Substitutions in a helical minibinder against an isochorismatase-like protein

The binder covers a patch of helices and loops on a bacterial isochorismatase-like domain-containing protein. Leucines, an alanine and aromatic rings give this surface its nonpolar character, while lysines, glutamines and an arginine offer charges and hydrogen bonds. All structures and binding outcomes here come from computation, and none is measured.

Target sequence: MNSSLLNIDTTALLIIDIQEKLLKAQFEQEKIIKNVSILAETAKILDIPVIISEQYPQGLGFTIKEIKEKLPENTDFFEKTSFNCCLESGFTDQIHRINRKQILICGMEAHICVHQTVHSLISLGYDVHIIQDAVTSRKQSEYEYGLKRMISYGAIPNCTEMAIFELIKCAKHPQFKSIQNLVK

Starting binder sequence, 68 residues: MSDEERRRRRERRRLRAVRDAFAEAAMRETYRLEAGDDPNGPEARRQLELIEAFWDQVDAFDALIRRV

Here is the predicted structure of the unmutated complex.
């Protein structure tokens, strides 16, 4: 079974480089803030572990407040200077410790940090879902190139609303109203 | 649209173009940081000062655009 619909018990969320200053340069900033916030709050509501990366935050700022406010407690933050998260010391060890086979990916930039990290995670045997409407780059063309490249690696194309409804499964879920309110 | 409104839109576009150039410069400098260099050394501090100056210009131009 190489890939399947998302399950709460097997899923972790990786948020790549949603940082104060970096975000100012990005294509469709407001959409990204909204959708990454929905994913973060979903993870908090459903007890899905979250990992955050920050590229050289002295130069690009720290993770934005809208995201930080919505994170589960004990969310791991990794500062990096490598573009590929998996090249940063301790990152792959933390991913392995979380012991989740499905990784939801969102963040910036699709054609730099995101696609390289996706490649490595797939090579390590993870089932990677790329949340297409929660990933961006400075330019739309760069986003499109990064996305095409990630799909060629075997990343499963997904989106914010698709992912959260895959996780929740049906309207009988105890958290259905809470999740539905995020996308209303 | 009035001539005044057309003039304001052109001014906003010009200001935004300069703003974006500063953002690109800040990004380019940030990505230039080499992993083998001392990240807390004097060159890294000078690089951070330059990066910060570029972001300050982005903020200044955002303020100018809002006033137009």
């Amino acid at each position: 079974m190489n890939s399947s619909l998302l399950n709460i018990d097997t899923t972790a969320l990786l948020i790549i480089d949603i940082q104060e200053k970096l975000l100012k340069a990005q294509f469709e900033q407001e959409k990204i803030i909204k959708n990454v916030s929905i994913l973060a709050e979903t993870a908090k509501i459903l007890d899905i572990p979250v990992i955050i990366s920050e590229q050289y935050p002295q130069g690009l700022g720290f993770t934005i407040k809208e995201i930080k406010e919505k994170l589960p407690e004990n969310t791991d933050f990794f500062e990096k200077t490598s573009f590929n998260c998996c090249l940063e010391s301790g990152f792959t060890d933390q991913i392995h410790r979380i012991n989740r086979k499905q990784i939801l990916i969102c963040g910036m930039e699709a054609h730099i940090c995101v696609h390289q990290t996706v490649h490595s995670l797939i090579s390590l045997g993870y089932d990677v879902h790329i949340i297409q409407d929660a990933v961006t780059s400075r330019k739309q063309s760069e986003y499109e190139y990064g996305l095409k490249r990630m799909i060629s690696y075997g990343a499963i194309p997904n989106c914010t609303e698709m992912a959260i409804f895959e996780l929740i499964k049906c309207a009988k879920h105890p958290q259905f109203k809470s999740i539905q309110n995020l996308v209303k | 649209m009035s001539d005044e409104e057309r003039r304001r839109r052109r001014e906003r576009r010009r200001l935004r173009a300069v703003r974006d150039a500063f953002a690109e410069a800040a990004m380019r400098e940030t990505y230039r940081l080499e992993a083998g260099d001392d990240p807390n050394g004097p060159e890294a501090r000078r690089q951070l000062e330059l990066i910060e100056a570029f972001w300050d210009q982005v903020d200044a131009f955002d303020a100018l655009i809002r006033r137009v």

The binder meets the target with two helices. On helix 1, Met27, Thr30, Tyr31 and Leu33 supply the packing, Arg19 hydrogen-bonds to the target backbone, and Glu24 pairs with target Arg138. On helix 2, Leu48, Ile51 and Trp55 lie against the target, and Asp59 pairs with target Lys24. Each mutant is made from and compared with the parent, meaning the best design so far. Substitutions always refer to the binder.

1. A quick pass on p.Trp55Thr predicts a large loss of binding. In the parent, this helix 2 tryptophan rests on target Lys21 and hydrogen-bonds to the backbone of target Gly59. With threonine, the binder has no reliable placement on the target. The small, branched side chain probably cannot span the space that the ring fills. Trp55 stays.

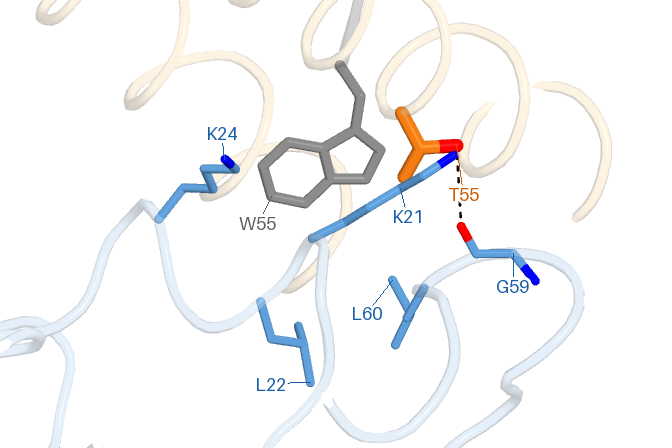
Binder p.Trp55Thr near target Lys21, Gly59 and Leu60, with the old side chain in gray, the new one in orange and target residues in blue. The close-ups each come from a single predicted structure, whose polar contacts are dashed; the text follows the consensus of the predictions, so the two can differ.

2. Modeled here are p.Arg19Ile, p.Glu24Met and p.Tyr31Phe, which together appear to impair binding severely. These helix 1 substitutions remove the groups that bond to the backbone of target Lys24 and to target Arg138 and Glu109, respectively. Phenylalanine keeps a ring that could still meet target Phe83 and Ile112, but no dependable complex emerges. Losing so much polar pairing at once may be the cause, and the parent is kept.

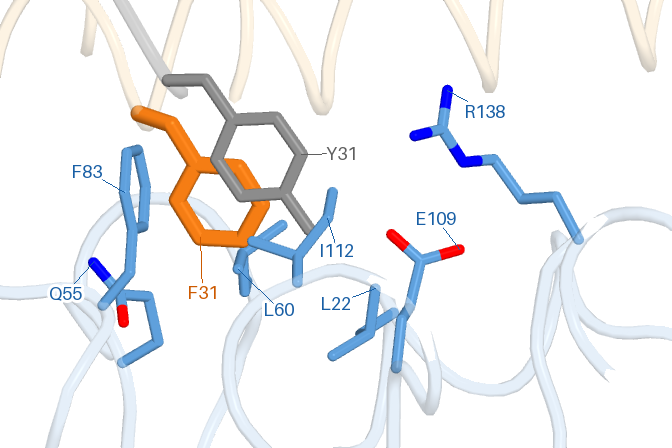
Binder p.Tyr31Phe, overlaid on the parent's pose, near target Phe83, Glu109 and Ile112.

3. The mutant with p.Met27Glu, p.Gln47Val and p.Asp59Glu is predicted to bind far less strongly than the parent. Met27 on helix 1 normally nestles among target Leu22, Ala25 and Arg138. On helix 2, Asp59 pairs with target Lys24 and Gln47 has no consistent partner. The mutant's position is uncertain. A carboxylate in the partly nonpolar methionine site is a plausible liability, though it is not tested alone. All three are dropped.

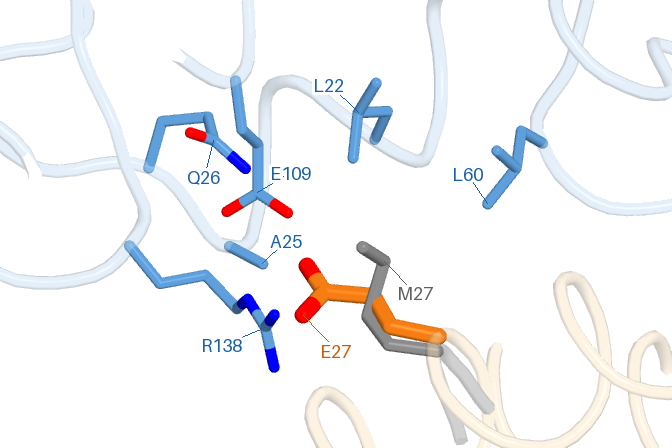
Binder p.Met27Glu, overlaid on the parent's pose, near target Leu22, Ala25 and Arg138.

4. A quick calculation on p.Leu33Asp, p.Leu48Phe and p.Glu52Phe suggests that they hurt binding badly. The parent's leucines reach target Tyr56 from different helices, and Leu48 also meets target Gln58, while binder Glu52 only grazes target Lys21. The mutant does not dock convincingly. Added charge and bulk around the target tyrosine could both interfere, and the parent stands.

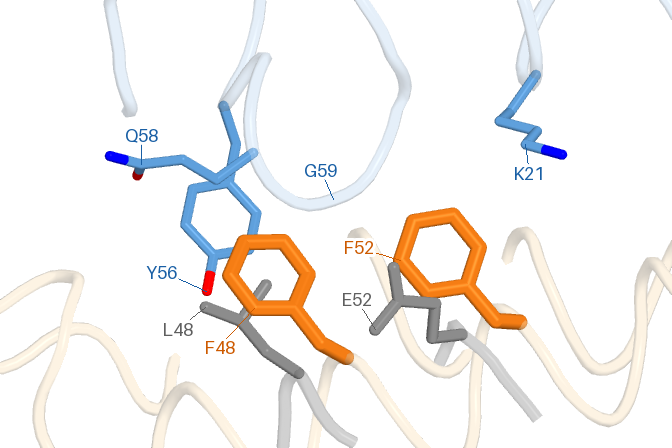
Binder p.Leu48Phe and p.Glu52Phe with target Lys21, Tyr56 and Gln58.

5. This model carries p.Ala23Tyr, p.Thr30Tyr and p.Trp55Glu, and binding appears greatly weakened. In the parent, Ala23 lightly brushes target Ala25, and Thr30 sits against target Tyr56 and Leu60. Tyrosines may crowd this face of helix 1, while glutamate takes away the helix 2 ring that covers target Lys21. No trustworthy structure is available to distinguish these explanations. None is retained.

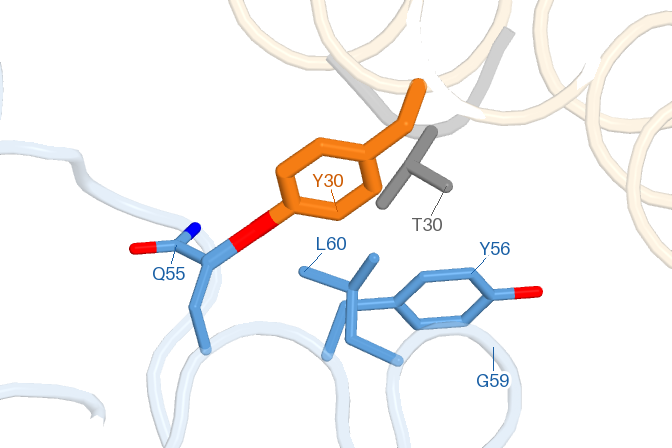
Binder p.Thr30Tyr with target Gln55, Tyr56 and Leu60.

6. The p.Ala35Thr mutant is expected to bind less strongly than the parent. This helix 1 alanine makes only glancing contact with target Thr81, yet the threonine version cannot be placed with confidence. So slight a contact does not explain the result, although β-branched threonine generally suits a helix less well than alanine does. Ala35 stays.

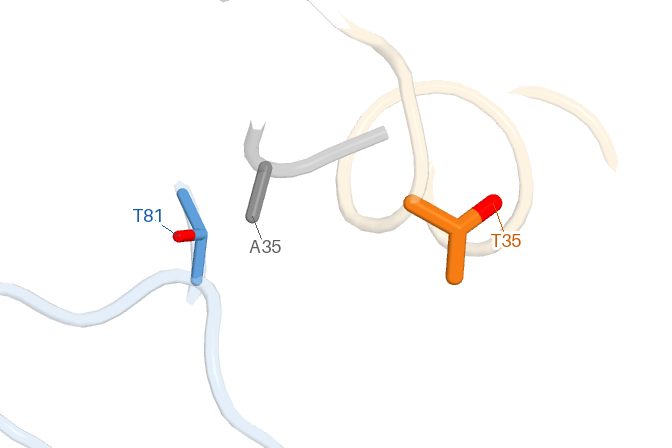
Binder p.Ala35Thr, overlaid on the parent's pose, beside target Thr81.

7. A quick pass on p.Leu33Tyr, p.Leu48Phe and p.Asp59Ser predicts much poorer binding. Rings replace both leucines that meet target Tyr56, and serine gives up the charge that pairs with target Lys24. The bound arrangement is unresolved. The phenylalanine is shared with mutant 4, which casts suspicion on it without isolating it. The parent is unchanged.

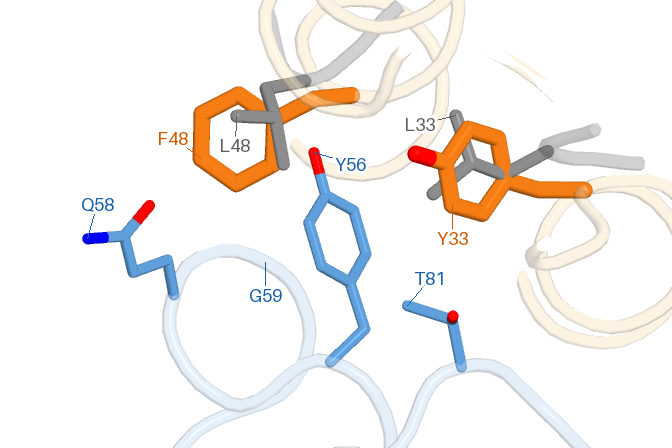
Binder p.Leu48Phe and p.Leu33Tyr with target Tyr56, Gln58 and Thr81.

8. What is modeled here is p.Met27Tyr, and it appears to impair binding. The methionine's packing against target Leu22, Ala25 and Arg138 gives way to an ill-defined complex. This single substitution, taken with the earlier glutamate, suggests that the site prefers a flexible, nonpolar chain that can bend to its shape. Met27 is kept.

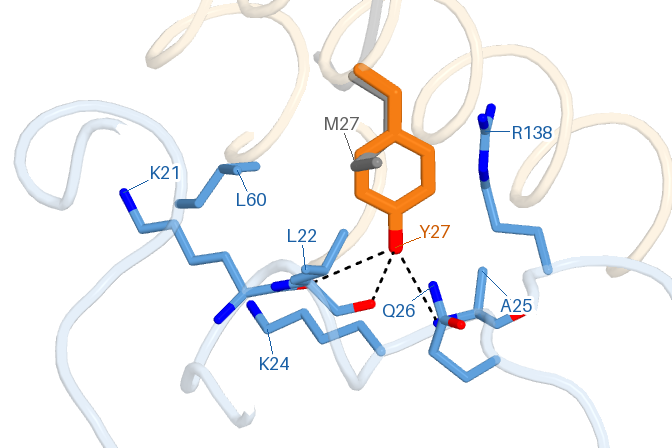
Binder p.Met27Tyr with target Leu22, Ala25, Leu60 and Arg138.

9. The p.Trp55Phe mutant is predicted to bind more strongly than the parent. Phenylalanine keeps the contact with target Lys21 and adds target Leu60, giving up the hydrogen bond to target Gly59. Binder Thr30 also loses target Tyr56, and binder Ile51 loses target Gly59. Given the threonine and glutamate mutants, a well-fitted hydrophobic ring seems to matter more here than the hydrogen bond. This mutant becomes the parent.

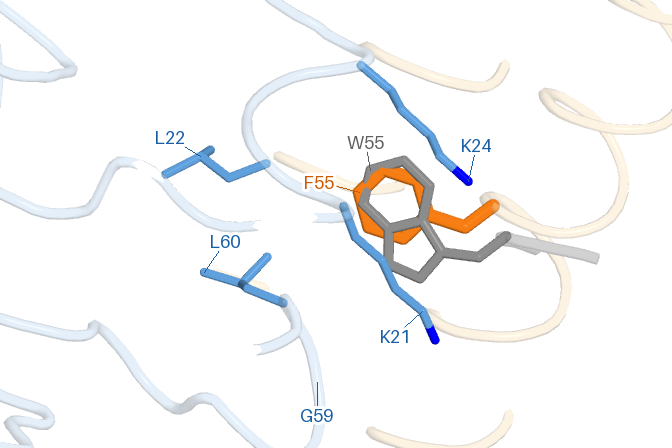
Binder p.Trp55Phe with target Lys21, Gly59 and Leu60.

10. On a quick calculation, p.Glu24Asp seems binding-neutral. The helix 1 glutamate both lies along target Arg138 and forms a salt bridge with it, whereas the shorter aspartate keeps only the bridge. The negative charge is therefore probably more important than chain length. With no clear gain, Glu24 stays.

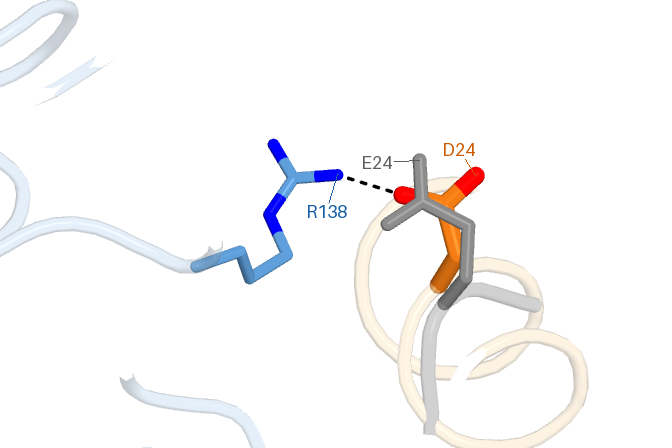
Binder p.Glu24Asp beside target Arg138.

11. Modeled together, p.Arg19Tyr, p.Leu48Tyr and p.Asp59Ile appear to weaken binding sharply. The parent holds target Lys24 by its backbone through Arg19 and by its side chain through Asp59, while Leu48 leans on target Tyr56. The mutant finds no convincing fit. Disturbing both holds on the lysine may contribute, as may another ring at binder position 48. The set is discarded.

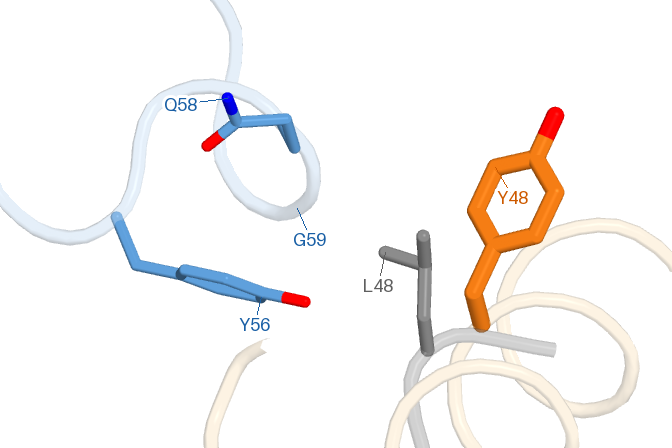
Binder p.Leu48Tyr, overlaid on the parent's pose, near target Tyr56, Gln58 and Gly59.

12. The mutant combining p.Thr30Val, p.Leu33Ala and p.Glu34Met is computed to bind more strongly than the parent. On helix 1, Val30 still meets target Leu60 and Ala33 still meets target Tyr56. Where Glu34 has no lasting contact, methionine reaches target Gln55, Tyr56, Thr81 and Phe83. Binder Met27 gains target Leu60, although binder Tyr31 loses target Glu109 and Ile112. The wider nonpolar coverage plausibly outweighs those losses, but the credit belongs to the set, and all three carry forward.

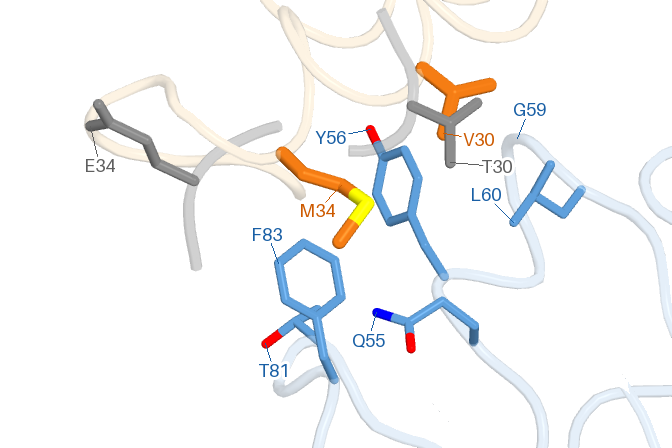
Binder p.Glu34Met and p.Thr30Val with target Tyr56, Leu60, Thr81 and Phe83.

13. A quick pass on p.Arg19Gln, p.Met34Gln and p.Phe55Gln predicts a steep fall in binding. Glutamines replace the arginine bonded to the backbone of target Lys24, the methionine lying by target Tyr56 and Phe83, and the ring on target Lys21. No reliable complex results. Glutamine is close to methionine in length, but its polar amide is probably a poor stand-in at either packing site. The parent is kept.

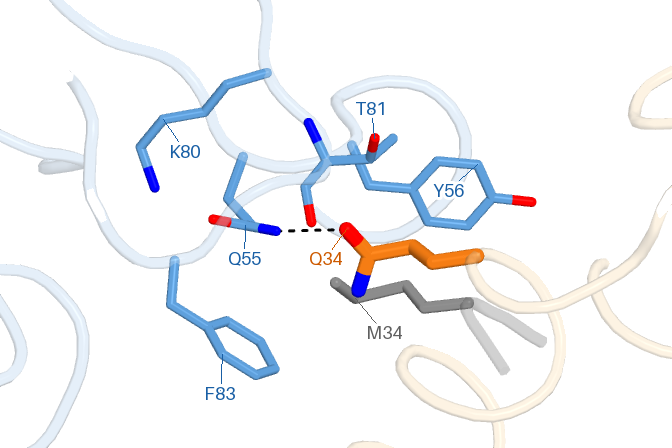
Binder p.Met34Gln with target Gln55, Tyr56, Thr81 and Phe83.

14. Modeled in this case are p.Arg19Lys, p.Phe55His and p.Asp59Asn, and they appear to impair binding greatly. Lys19 preserves the hydrogen bond to the backbone of target Lys24, and His55 touches target Lys21 and Lys24. Neutral Asn59, however, loses the salt bridge and scarcely reaches target Lys24. Binder Ala23 and Met27 also lose their packing with target Ala25 and Leu60, respectively. The missing charge and more polar ring may together loosen the interface. The parent stands.

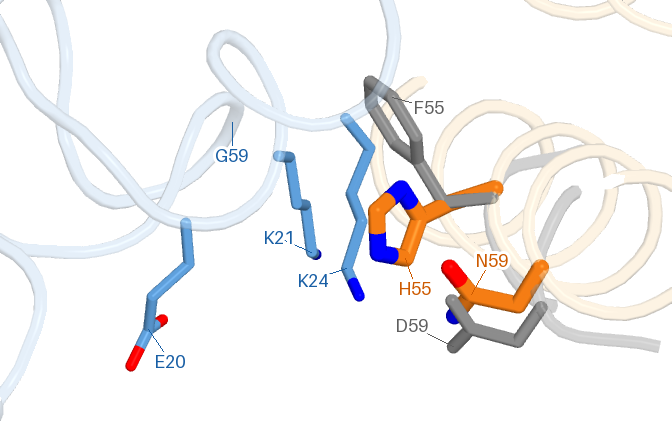
Binder p.Phe55His and p.Asp59Asn with target Lys21, Lys24 and Gly59.

15. The p.Met34Leu mutant is predicted to bind about as strongly as the parent. Leucine retains target Tyr56 and Thr81 but no longer reaches target Gln55 or Phe83, and binder Tyr31 gains a hydrogen bond to target Arg138. Either the retained nonpolar contacts are the important ones, or the new bond offsets the loss. Met34 stays.

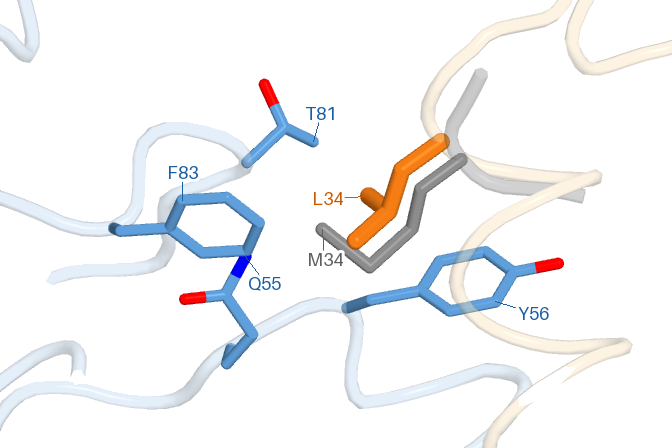
Binder p.Met34Leu with target Gln55, Tyr56, Thr81 and Phe83.

16. A quick calculation on p.Asp20Asn, p.Ala33Leu and p.Asp59Glu points to far weaker binding. Binder position 20 has no regular partner before or after, and Leu33 meets target Tyr56 as alanine does. Glu59 keeps the negative charge yet loses the salt bridge and packing with target Lys24, while binder Glu24 comes close to the like-charged target Glu142. Glutamate may be too long for the lysine pairing, though its effect is not isolated. The parent is unchanged.

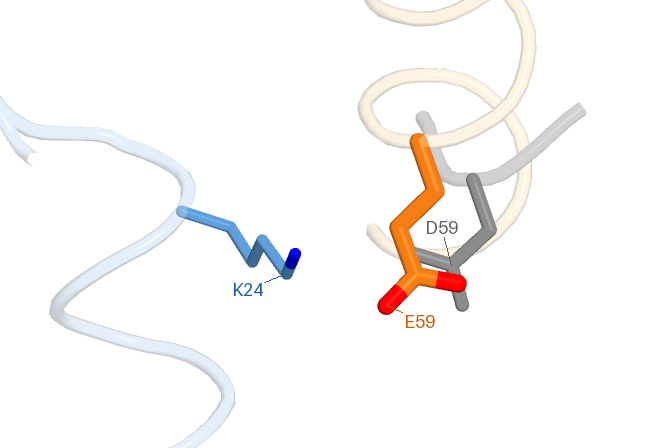
Binder p.Asp59Glu beside target Lys24.

17. This model carries p.Arg19Lys, p.Asp20Asn and p.Asp62Asn, which appear to enhance binding. Lys19 rests on target Ala25 and bonds to the backbone of target Gln26 instead of Lys24, while Asn20 skims target Arg138 and Lys139. On helix 2, previously unengaged position 62 now hydrogen-bonds to target Gln29 and the backbone of target Lys24, and binder Val58 settles against that lysine. Unlike aspartate, asparagine can donate hydrogen bonds, which may suit this edge, although no substitution is tested alone. Binder Glu24 again nears target Glu142, so that proximity alone is unlikely to explain mutant 16. All three enter the parent.

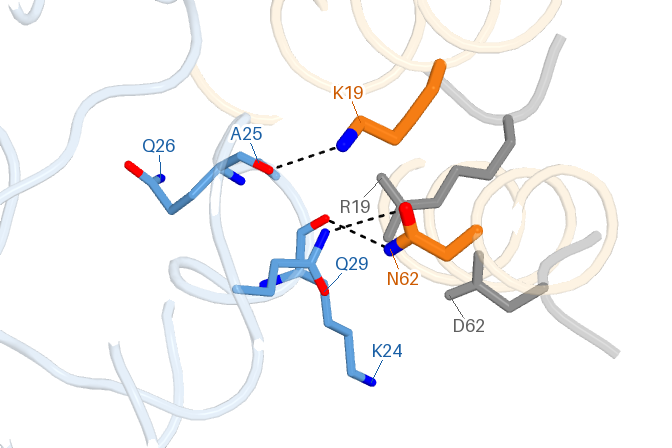
Binder p.Arg19Lys and p.Asp62Asn with target Lys24, Ala25, Gln26 and Gln29.

18. The p.Ala23Gly mutant is expected to bind far less strongly than the parent. The alanine's methyl group sits against target Ala25, and without it the binder has no well-defined position. Glycine both removes that contact and tends to destabilize helices, so a packing gap and a looser helix 1 are each plausible causes. Ala23 stays.

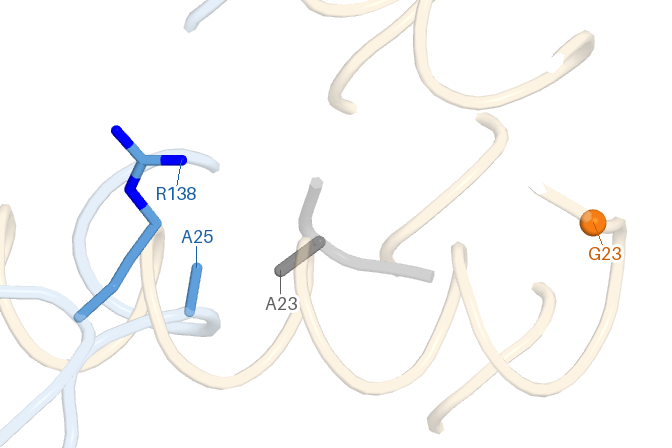
Binder p.Ala23Gly, overlaid on the parent's pose, near target Ala25 and Arg138.

The best design overall is mutant 17, which carries p.Arg19Lys, p.Asp20Asn, p.Thr30Val, p.Leu33Ala, p.Glu34Met, p.Trp55Phe and p.Asp62Asn. It is predicted to bind far better than the starting design, with a confidently modeled interface. Besides the helical contacts, its loop residues Pro39 and Asn40 meet target Tyr56 and Gln58, respectively.

Final binder sequence: MSDEERRRRRERRRLRAVKNAFAEAAMREVYRAMAGDDPNGPEARRQLELIEAFFDQVDAFNALIRRV

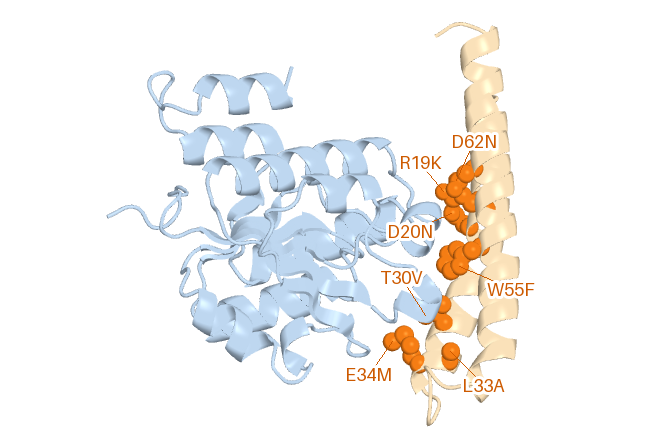
The whole final complex, with the target in pale blue, the binder in pale orange and side chains that differ from the start as orange spheres.

For this target, the predictions favor a closely fitted nonpolar center. On helix 1, that means alanine at 23 against target Ala25, flexible methionine at 27 against target Leu22 and Leu60, and methionine or leucine at 34 by target Tyr56 and Thr81, accompanied by compact Val30 and Ala33. Binder Tyr31 covers target Phe83. On helix 2, phenylalanine is the preferred residue tried at 55, against target Lys21 and Leu60, and leucine remains at 48 beside target Tyr56.

Around that center, the predictions favor polar groups with the right reach. Either acid at binder position 24 pairs with target Arg138, whereas only aspartate at 59 is seen to form the salt bridge with target Lys24. Binder Lys19 and Asn62, favored as a set with Asn20, hydrogen-bond to the target backbone.

Single substitutions argue against glycine at binder position 23, tyrosine at 27, threonine at 35 and threonine at 55. Rings at 48, polar replacements in the nonpolar center and changes to Asp59 also look best avoided, although those predictions rest largely on mutants with several substitutions.